The target is the protein YffB. The site is a mostly helical surface where alanines and leucines lie among charged side chains, and the binder is a 119-residue nanobody.

Target sequence: MTITMYGITNCDTIKKARAWLESHDVAYRFHDYRVEGLEADRLDGWSSKVGWEILLNKSSTTFRGLSDTDRLSLDETKAKALMLAKPTMIKRPVLDLGDRILVGFKPDVYQQAVGGLK

Starting binder: QLQLVESGGGLVQPGGSLRLSCEASGFTFSRNFMGWYRQAPGKQRELVAFILSGGPIFYADSVKGRFTISRDNAKNTVYLQMNSLRPEDTAIYYCAAIGVLNRRVGRYWGKGTPVTVSS

Structure prediction before any mutation:
């Protein structure tokens, strides 16, 4: 099982999450959306595990630029399409553990999920 | 049957303009989630512009102020007006639709229309 962190490298939260994993000797691969893109099946898998509402970054510039009509009619279909078109609309980091994912970074959540892994 | 048909590409001199068109047929979920990508030789396909029912929501930094995405819902057509063209804009331009079918998200492509910007 390979642990993969998804995000973009110039994000402060990503830097904190990576530093946490490295200081706790947790092996992981980093997937940068801008370099490697995002596969539709990956996004579908995440959405089935945590739901689109958890994944969607409503604070993003792209999301805040949507019309009122587009925001009010937001549903799973629109959210998945937006996130696939612009992966920066996905909350970051996403830490993919294989059988589950963690969205966002909180040290106590990381400790509980991967603190015993080597 | 899902179809995206691009037109309007060609050879143009630097500083010139082209208008690309993409007619969509065979799916209603795609009419709200359409855009343009481009692929230059030896490079990965990149998102150029994207439009929802409420209007454009994205332009690549390299094209801001020069390209305009628009749509005509009555014709199921999306346009890319490309002004002040540069040699770096040379690429195959692909119309794209993003949709969800049977709860699975997908990105669907046209065949592409080549654009060459050269003296």
């Amino acid at each position: 099982m390979t642990i993969t962190m998804y995000g973009i490298t110039n994000c402060d939260t990503i830097k904190k999450a990576r530093a946490w994993l490295e200081s706790h000797d947790v092996a992981y691969r980093f997937h940068d959306y801008r370099v490697e893109g995002l596969e539709a099946d990956r996004l579908d898998g995440w959405s089935s595990k945590v739901g689109w509402e958890i994944l969607l970054n409503k604070s993003s510039t792209t999301f805040r630029g949507l019309s009122d009509t587009d925001r009010l009619s937001l549903d799973e279909t629109k959210a998945k399409a937006l996130m696939l078109a612009k992966p920066t609309m996905i909350k970051r980091p996403v830490l993919d553990l294989g059988d589950r994912i963690l969205v966002g970074f909180k040290p106590d959540v990381y400790q509980q999920a991967v603190g015993g892994l080597k | 049957q899902l179809q995206l048909v691009e037109s309007g590409g060609g050879l143009v001199q630097p500083g010139g303009s082209l208008r690309l068109s993409c007619e969509a047929s065979g799916f209603t979920f795609s009419r709200n989630f359409m855009g343009w990508y481009r692929q230059a030789p030896g490079k990965q396909r990149e998102l150029v512009a994207f439009i929802l029912s409420g209007g454009p929501i994205f332009y690549a930094d390299s094209v801001k102020g020069r390209f305009t995405i628009s749509r005509d819902n009555a014709k199921n057509t999306v346009y890319l007006q490309m002004n002040s063209l540069r040699p770096e804009d040379t690429a195959i331009y692909y119309c794209a639709a993003i949709g969800v079918l049977n709860r699975r998200v997908g990105r669907y492509w046209g065949k592409g229309t080549p654009v060459t910007v050269s003296s």

All structures and binding outcomes here are computed, not measured. Each trial alters the incumbent, the best design so far, and its substitutions carry forward only where stated. Numbering is sequential along each chain, and residues belong to the binder unless assigned to the target.

Trial 1. Arg104 in CDR3 forms a salt bridge with target Asp41. Is predicted binding impaired by R104V?

Prediction: Yes, it is impaired. The variant cannot be placed reliably on the target. Valine is short and uncharged, so losing the attraction to this acidic patch is a plausible cause.

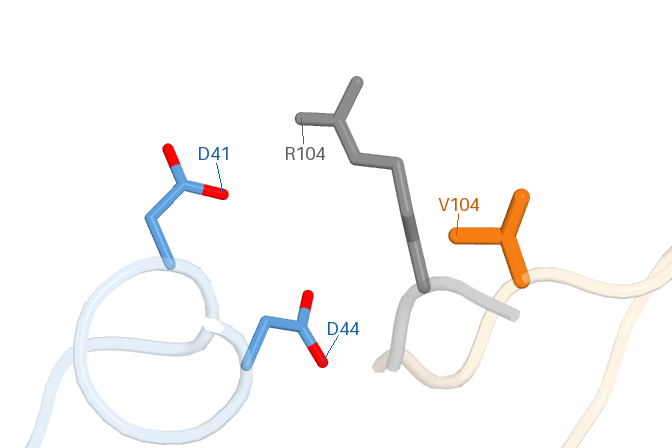
R104V is laid onto the earlier pose near target Asp41 and Asp44, with the old side chain gray, the new one orange and target residues blue. Only one of the repeated predictions is pictured each time, with dashes for its possible hydrogen bonds; the discussion ignores those that don't recur across predictions.

Trial 2. Gly106 in CDR3 only grazes target Leu84. What happens to modelled binding when the binder carries G106A?

Prediction: It probably improves, and G106A joins the incumbent. Alanine lightly touches target Ala40 as well as Leu84. Its methyl group may fill a small nonpolar gap or steady a loop that glycine leaves flexible.

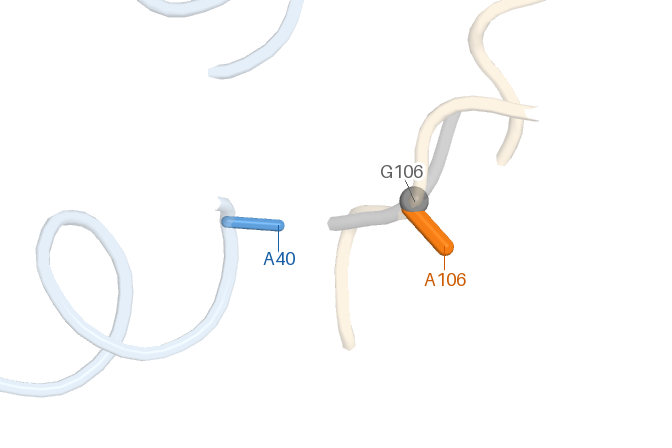
G106A is shown beside target Ala40.

Trial 3. Phe33 in CDR1 rests against target Lys78 and Ala81, while Ser53 in CDR2 has no lasting contact. In CDR3, Ile98 covers target Ala81, Leu84 and Ala85, and Arg107 lies against target Leu84 and hydrogen-bonds to its backbone. What is the expected effect of F33I/S53R/I98Y/R107F on binding?

Prediction: Binding is expected to diminish greatly. No dependable pose emerges. Tyrosine may crowd the target helix, and phenylalanine cannot supply arginine's hydrogen bond, but no single substitution can be blamed.

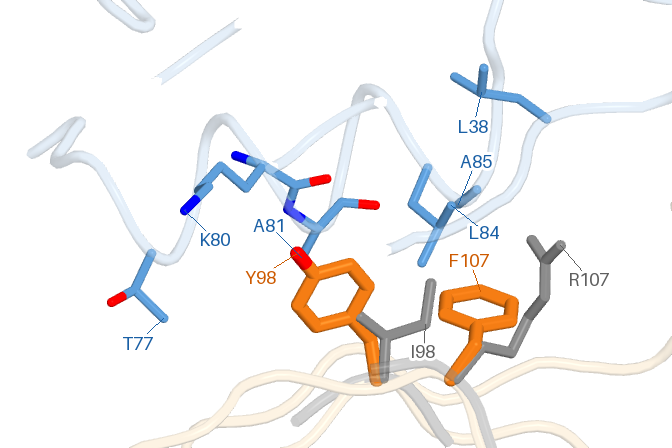
I98Y/R107F is laid onto the earlier pose near target Leu38, Ala81, Leu84 and Ala85.

Trial 4. Phe33 meets target Lys78 and Ala81, and Gly54 in CDR2 brushes target Asp70. Arg104 pairs with target Asp41 and Asp44, while Arg107 holds target Leu84. With F33W/G54H/R104H/R107V, would the modelled complex be more or less stable?

Prediction: Much less stable, with no trustworthy placement of the binder. Removing both arginines probably sacrifices salt bridges and a hydrogen bond, and the larger residues at 33 and 54 may add crowding.

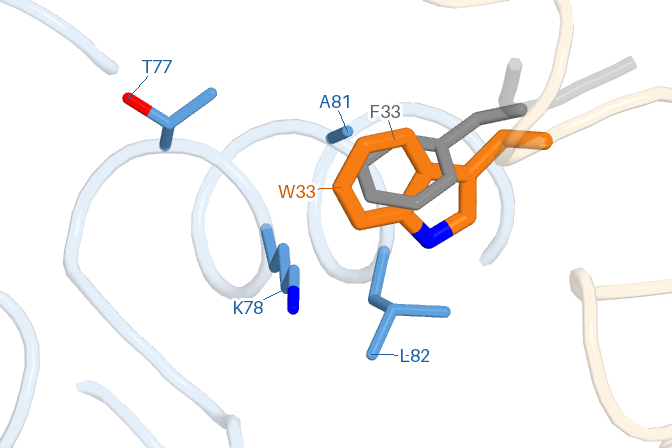
F33W is shown with target Thr77, Lys78, Ala81 and Leu82.

Trial 5. Phe50 in CDR2 sits against target Ala85. Can F50D be made without a predicted loss of binding?

Prediction: No, binding likely drops. Asp50 gains a salt bridge to target Lys86, but the binder shifts. Phe29 takes over target Lys78 and Ala81, Phe33 moves to target Ala85, and Phe58 loses target Lys86. The new charge pair seems a poor trade for nonpolar packing.

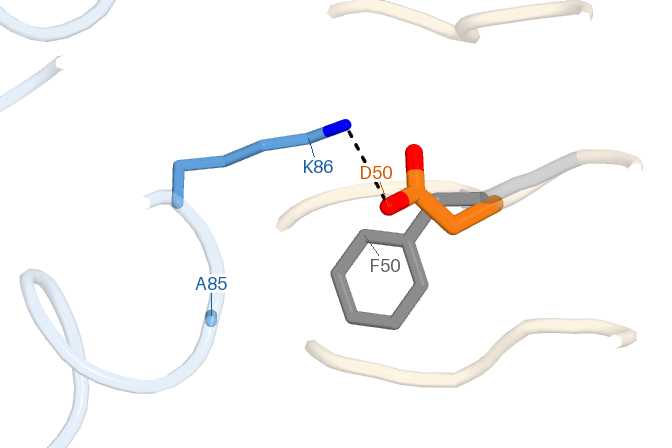
F50D is shown near target Ala85 and Lys86, with the old binder laid onto the new pose.

Trial 6. In CDR2, Leu52, Ile57 and Phe58 contact target Asp70, Leu66 and Lys86, respectively. Ile98 covers target Ala81, Leu84 and Ala85. What is the net effect of L52V/I57L/F58P/I98M on computed binding?

Prediction: Essentially none. Met98 keeps the same partners, while Val52 makes only glancing contacts. Leu57 meets target Thr62 and Leu82, and Pro58 meets target Thr62 and forms a backbone hydrogen bond with target Lys86. Gains and losses may cancel.

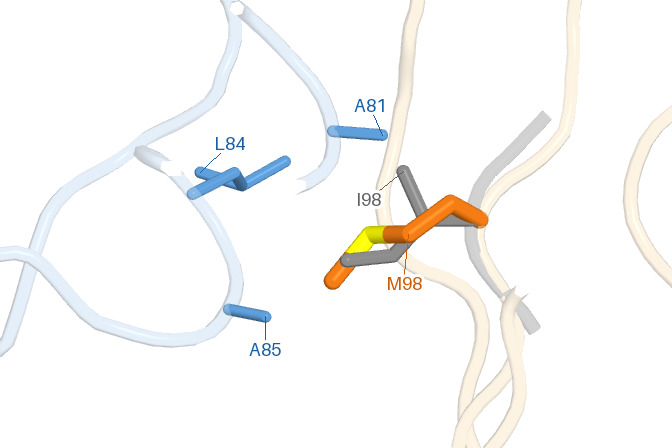
I98M is shown against target Ala81, Leu84 and Ala85.

Trial 7. Gly54 skims target Asp70, while Ile57, Phe58 and CDR3's Val100 lean on target Leu66, Lys86 and Thr77, respectively. Is predicted binding impaired by G54A/I57E/F58S/V100P?

Prediction: Yes, severely. Ala54 remains peripheral and Pro100 keeps target Thr77, but Glu57 finds no steady partner and Ser58 hardly reaches target Lys86. Making two hydrophobic contact residues polar is the likeliest explanation, though neither change is tested alone.

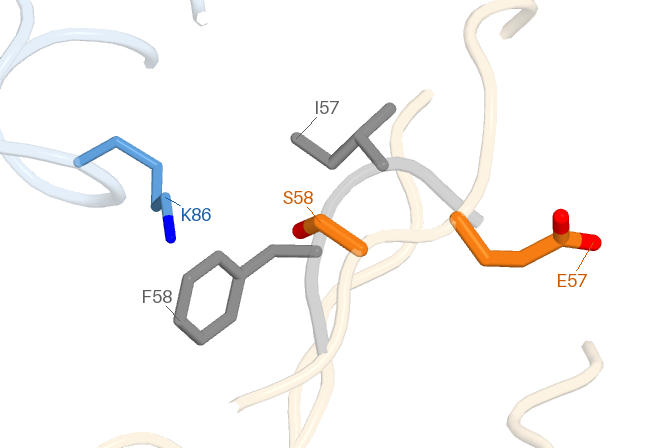
I57E/F58S is shown near target Lys86, with the old binder laid onto the new pose.

Trial 8. Ser53 has no regular partner. Ile98, Arg107 and their CDR3 neighbor Val105 gather around target Leu84, with Val105 also against target Lys80. What happens to modelled binding with S53T/I98F/V105H/R107V?

Prediction: It probably deteriorates sharply. The binder's position becomes uncertain. Rings at 98 and 105 may fit poorly where compact branched side chains sit, and valine at 107 cannot hydrogen-bond through its side chain.

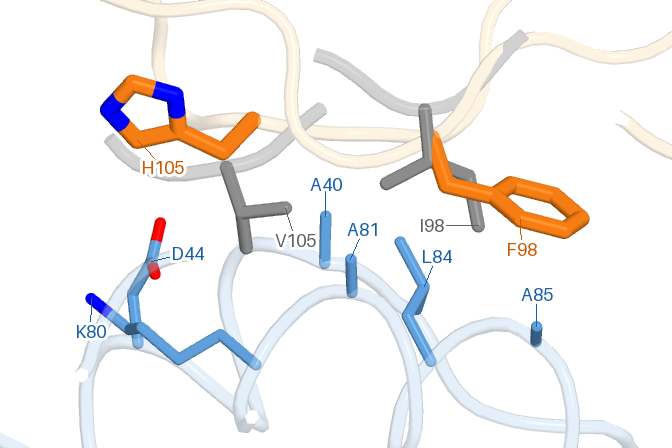
I98F/V105H is laid onto the earlier pose near target Ala40, Asp44, Lys80, Ala81, Leu84 and Ala85.

Trial 9. Arg31 in CDR1 makes no lasting contact, and Gly54 grazes target Asp70. Ile98 and Val105 together cover target Lys80, Ala81, Leu84 and Ala85. In brief, how is R31N/G54T/I98L/V105R expected to affect binding?

Prediction: It is expected to diminish binding greatly. Without a reliable pose, contacts cannot explain the loss. One possibility is that a long, charged arginine at 105 suits neither target Leu84 nor the like charge of target Lys80.

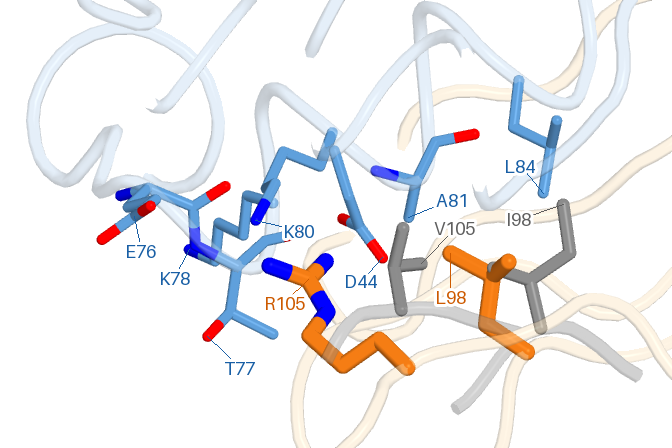
V105R/I98L is laid onto the earlier pose near target Asp44, Thr77, Lys80, Ala81 and Leu84.

Trial 10. Ile57 rests on target Leu66. If I57L went into the binder, would the modelled complex be more or less stable?

Prediction: More stable, so the incumbent now carries I57L/G106A. Leu57 keeps target Leu66 and adds target Thr62 and Gly65. Leucine branches farther from the backbone than isoleucine, which may let it spread across this surface. Its companions in trial 6 may have masked the benefit.

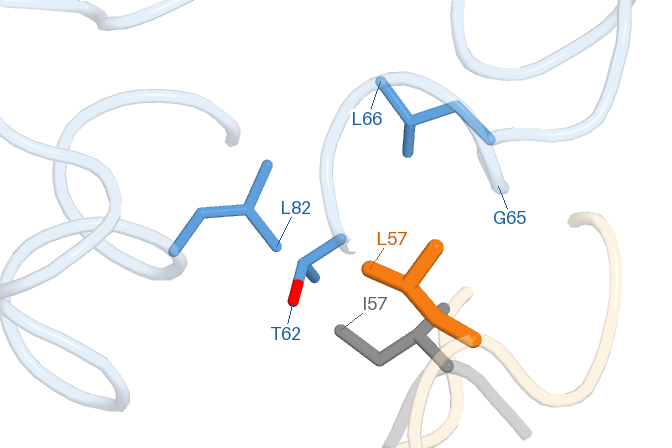
I57L is shown with target Thr62, Gly65, Leu66 and Leu82.

Trial 11. Asn32 in CDR1 has no consistent contact with the target. Can N32L be introduced without an expected loss of binding?

Prediction: Yes, binding should hold about steady, though the incumbent stays. Leu32 also finds no partner, which probably explains why the change in polarity matters little.

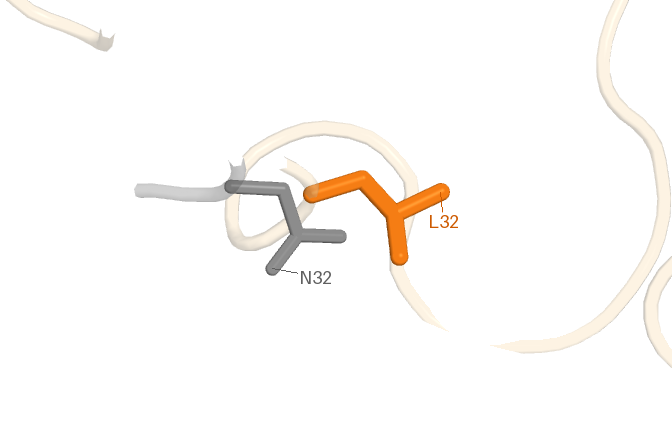
N32L is shown with no target residue close enough to draw.

Trial 12. Asn32 lacks a steady partner. In CDR2, Leu52 contacts target Asp70 and Leu82, and Gly55 brushes target Asp70. Arg103 in CDR3 makes a salt bridge to target Glu76 and a backbone hydrogen bond to target Lys80. What is the net effect on computed binding when the incumbent takes N32L/L52F/G55P/R103G?

Prediction: A net gain, and all four substitutions carry forward. Gly103 keeps the backbone bond without the salt bridge. Leu32 stays unengaged, while Phe52 and Pro55 just reach target Lys78 and Asp70, respectively. Elsewhere, Phe50 gains target Ala81 and Leu82, and framework Leu47 gains target Ala85. Ser53 and Gly54 lose their hydrogen bonds to target Asp70, and Leu57 loses target Thr62. Better nonpolar packing may outweigh these losses, but the credit belongs to the set.

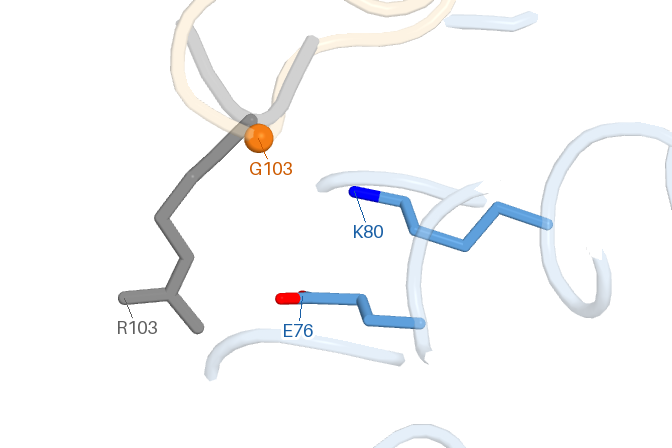
R103G is shown with target Glu76 and Lys80.

Trial 13. Asn102 in CDR3 makes no sustained target contact. What happens to modelled binding when the binder carries N102S?

Prediction: It probably stays level. Ser102 is equally unengaged, so exchanging these small polar residues seems to leave the interface undisturbed.

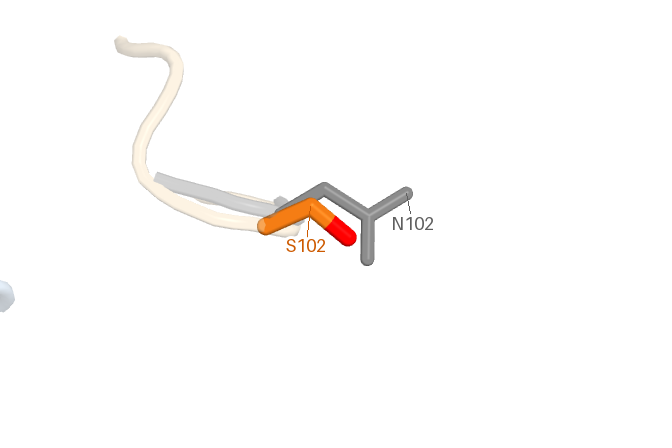
N102S is shown with no target residue within drawing range.

Trial 14. Met34 in CDR1 has no steady target partner. Leu57 contacts target Leu66, Asp70 and Leu82, and Phe58 contacts target Thr62 and Lys86. Val105 nestles among target Ala40, Lys80 and Leu84, with a backbone hydrogen bond to target Asp44. What effect on binding is expected from M34L/L57V/F58Y/V105L?

Prediction: Binding is expected to diminish. Leu105 adds target Leu43, Tyr58 gains a hydrogen bond to target Lys86 but loses target Thr62, and Leu34 remains uninvolved. Val57 retains only target Leu66. Shorter reach at 57 or crowding at 105 could outweigh the additions.

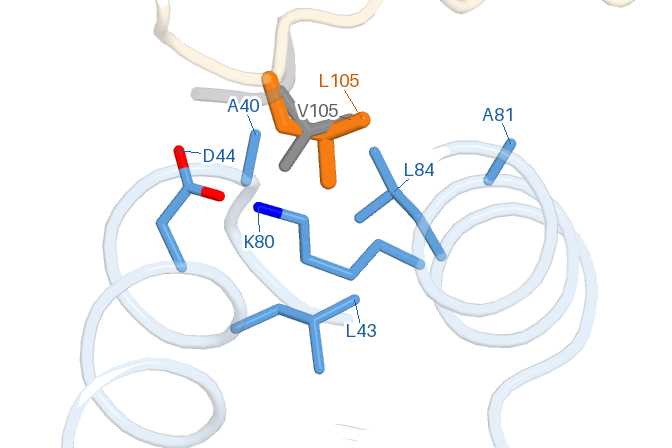
V105L is shown among target Ala40, Leu43, Asp44, Lys80, Ala81 and Leu84.

Trial 15. Phe50 now spans target Ala81, Leu82 and Ala85. Would F50N make the modelled complex more or less stable?

Prediction: Far less stable. Asn50 scarcely reaches target Ala85, which also loses packing from Leu47 and a hydrogen bond from framework Tyr37. New contacts by Phe33 and Phe52 do not compensate. As with F50D, a small polar residue apparently cannot replace the ring on this nonpolar patch.

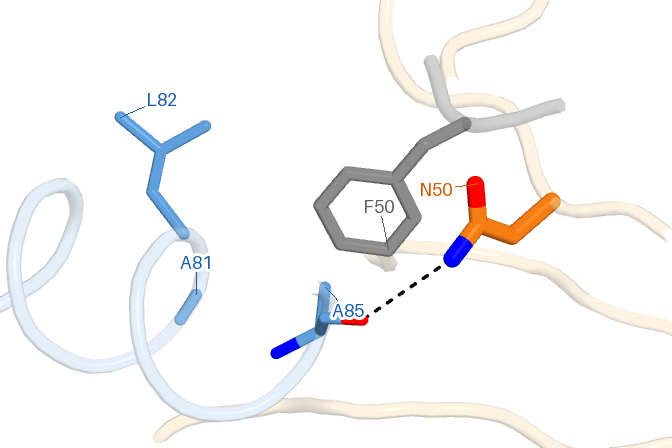
F50N is shown against target Ala81, Leu82 and Ala85.

Trial 16. Phe33 lies against target Thr77, Lys78 and Ala81, with Phe50 farther along the same helix. Leu57 meets target Leu66, Asp70 and Leu82, while Arg104 now only skims target Asp44 and Lys80. Is predicted binding impaired by F33S/F50I/L57N/R104H?

Prediction: Yes, heavily. The binder moves to another surface, where Ser33 brushes target Arg18, Ile50 target Ala19 and Glu22, and His104 target Arg29. Asn57 has no stable contact. Losing both rings and the leucine probably leaves too little to hold the original site.

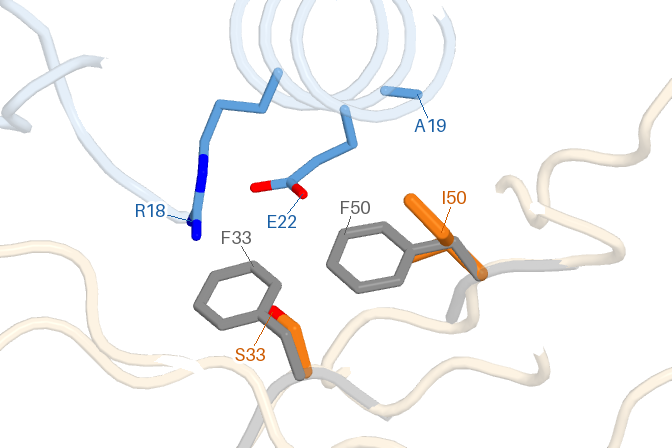
F50I/F33S is shown near target Arg18, Ala19 and Glu22, with the old binder laid onto the new pose.

Trial 17. Ser53 has no persistent target contact in the incumbent. Can S53N be made without a predicted cost to binding?

Prediction: Yes, binding should stay about the same. Asn53 finds no partner either, suggesting that a modest polar change here matters little.

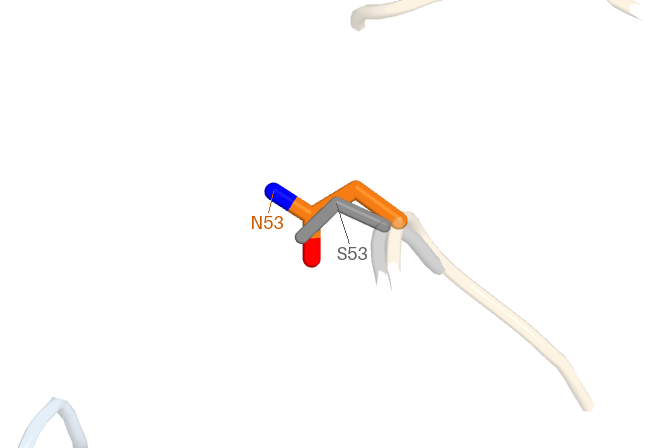
S53N is shown with no target residue near enough to include.

Trial 18. Phe33 and Phe50 line the target helix from Thr77 to Ala85. Leu57 contacts target Leu66, Asp70 and Leu82, and Arg104 grazes target Asp44 and Lys80. What is the net effect of F33R/F50L/L57F/R104L on computed binding?

Prediction: A large net loss, with no convincing pose. Arg33 may be repelled by target Lys78, and Leu50 offers less surface than phenylalanine, but the individual effects cannot be separated.

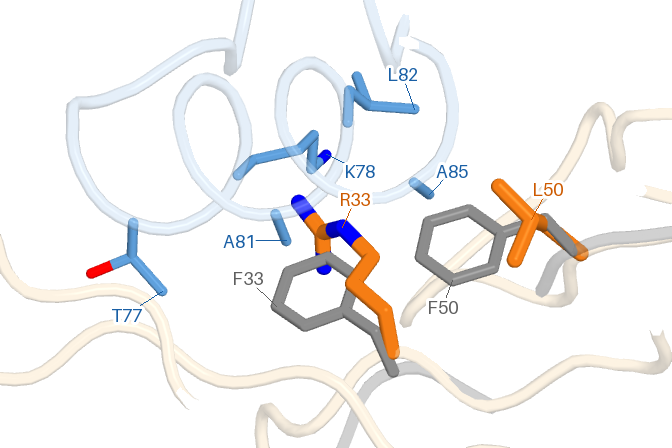
F33R/F50L is laid onto the earlier pose near target Thr77, Lys78, Ala81, Leu82 and Ala85.

The best design overall is the incumbent from trial 12. It carries N32L/L52F/G55P/I57L/R103G/G106A and is predicted to bind far better than the start, with a confidently modelled interface.

Final binder: QLQLVESGGGLVQPGGSLRLSCEASGFTFSRLFMGWYRQAPGKQRELVAFIFSGPPLFYADSVKGRFTISRDNAKNTVYLQMNSLRPEDTAIYYCAAIGVLNGRVARYWGKGTPVTVSS

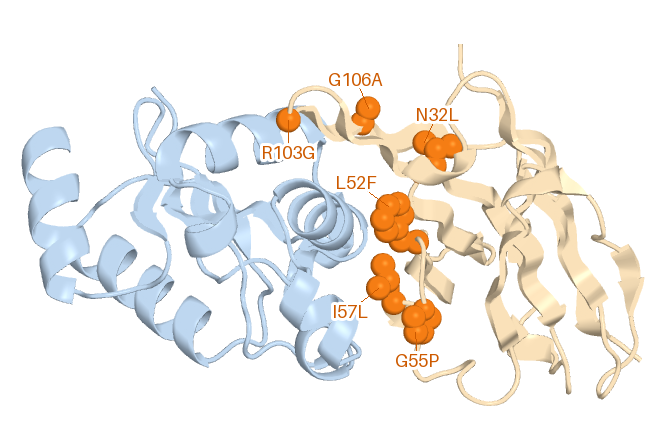
The whole final complex is shown with the target pale blue, the binder pale orange and the side chains that differ from the start as orange spheres.

The predictions favor hydrophobic coverage of the target helix bearing Ala81, Leu82, Leu84 and Ala85, and of nearby target Leu66. Single substitutions give the clearest evidence: phenylalanine at binder position 50 beats small polar residues, leucine at 57 beats isoleucine, and alanine at 106 beats glycine. Contacts and combined substitutions suggest keeping aromatic Phe33, a nonpolar residue such as Phe58, and aliphatic Ile98 and Val105, with methionine tolerated at 98 in one combination.

Around this core, the favored design hydrogen-bonds to the target backbone through Tyr37 and Arg107, and makes backbone hydrogen bonds from Gly103 and Val105 to target Lys80 and Asp44. Arginine beats valine at 104 in the starting design, although its salt bridges do not persist. Positions 32, 53 and 102 tolerate the single substitutions tried but gain nothing from them.

The predictions argue against small polar or acidic residues at 50. Less certainly, because these changes come in groups, they also discourage polar residues at 57, aromatic rings at 98, bulky or charged residues at 105, and replacing Phe33 or Arg107.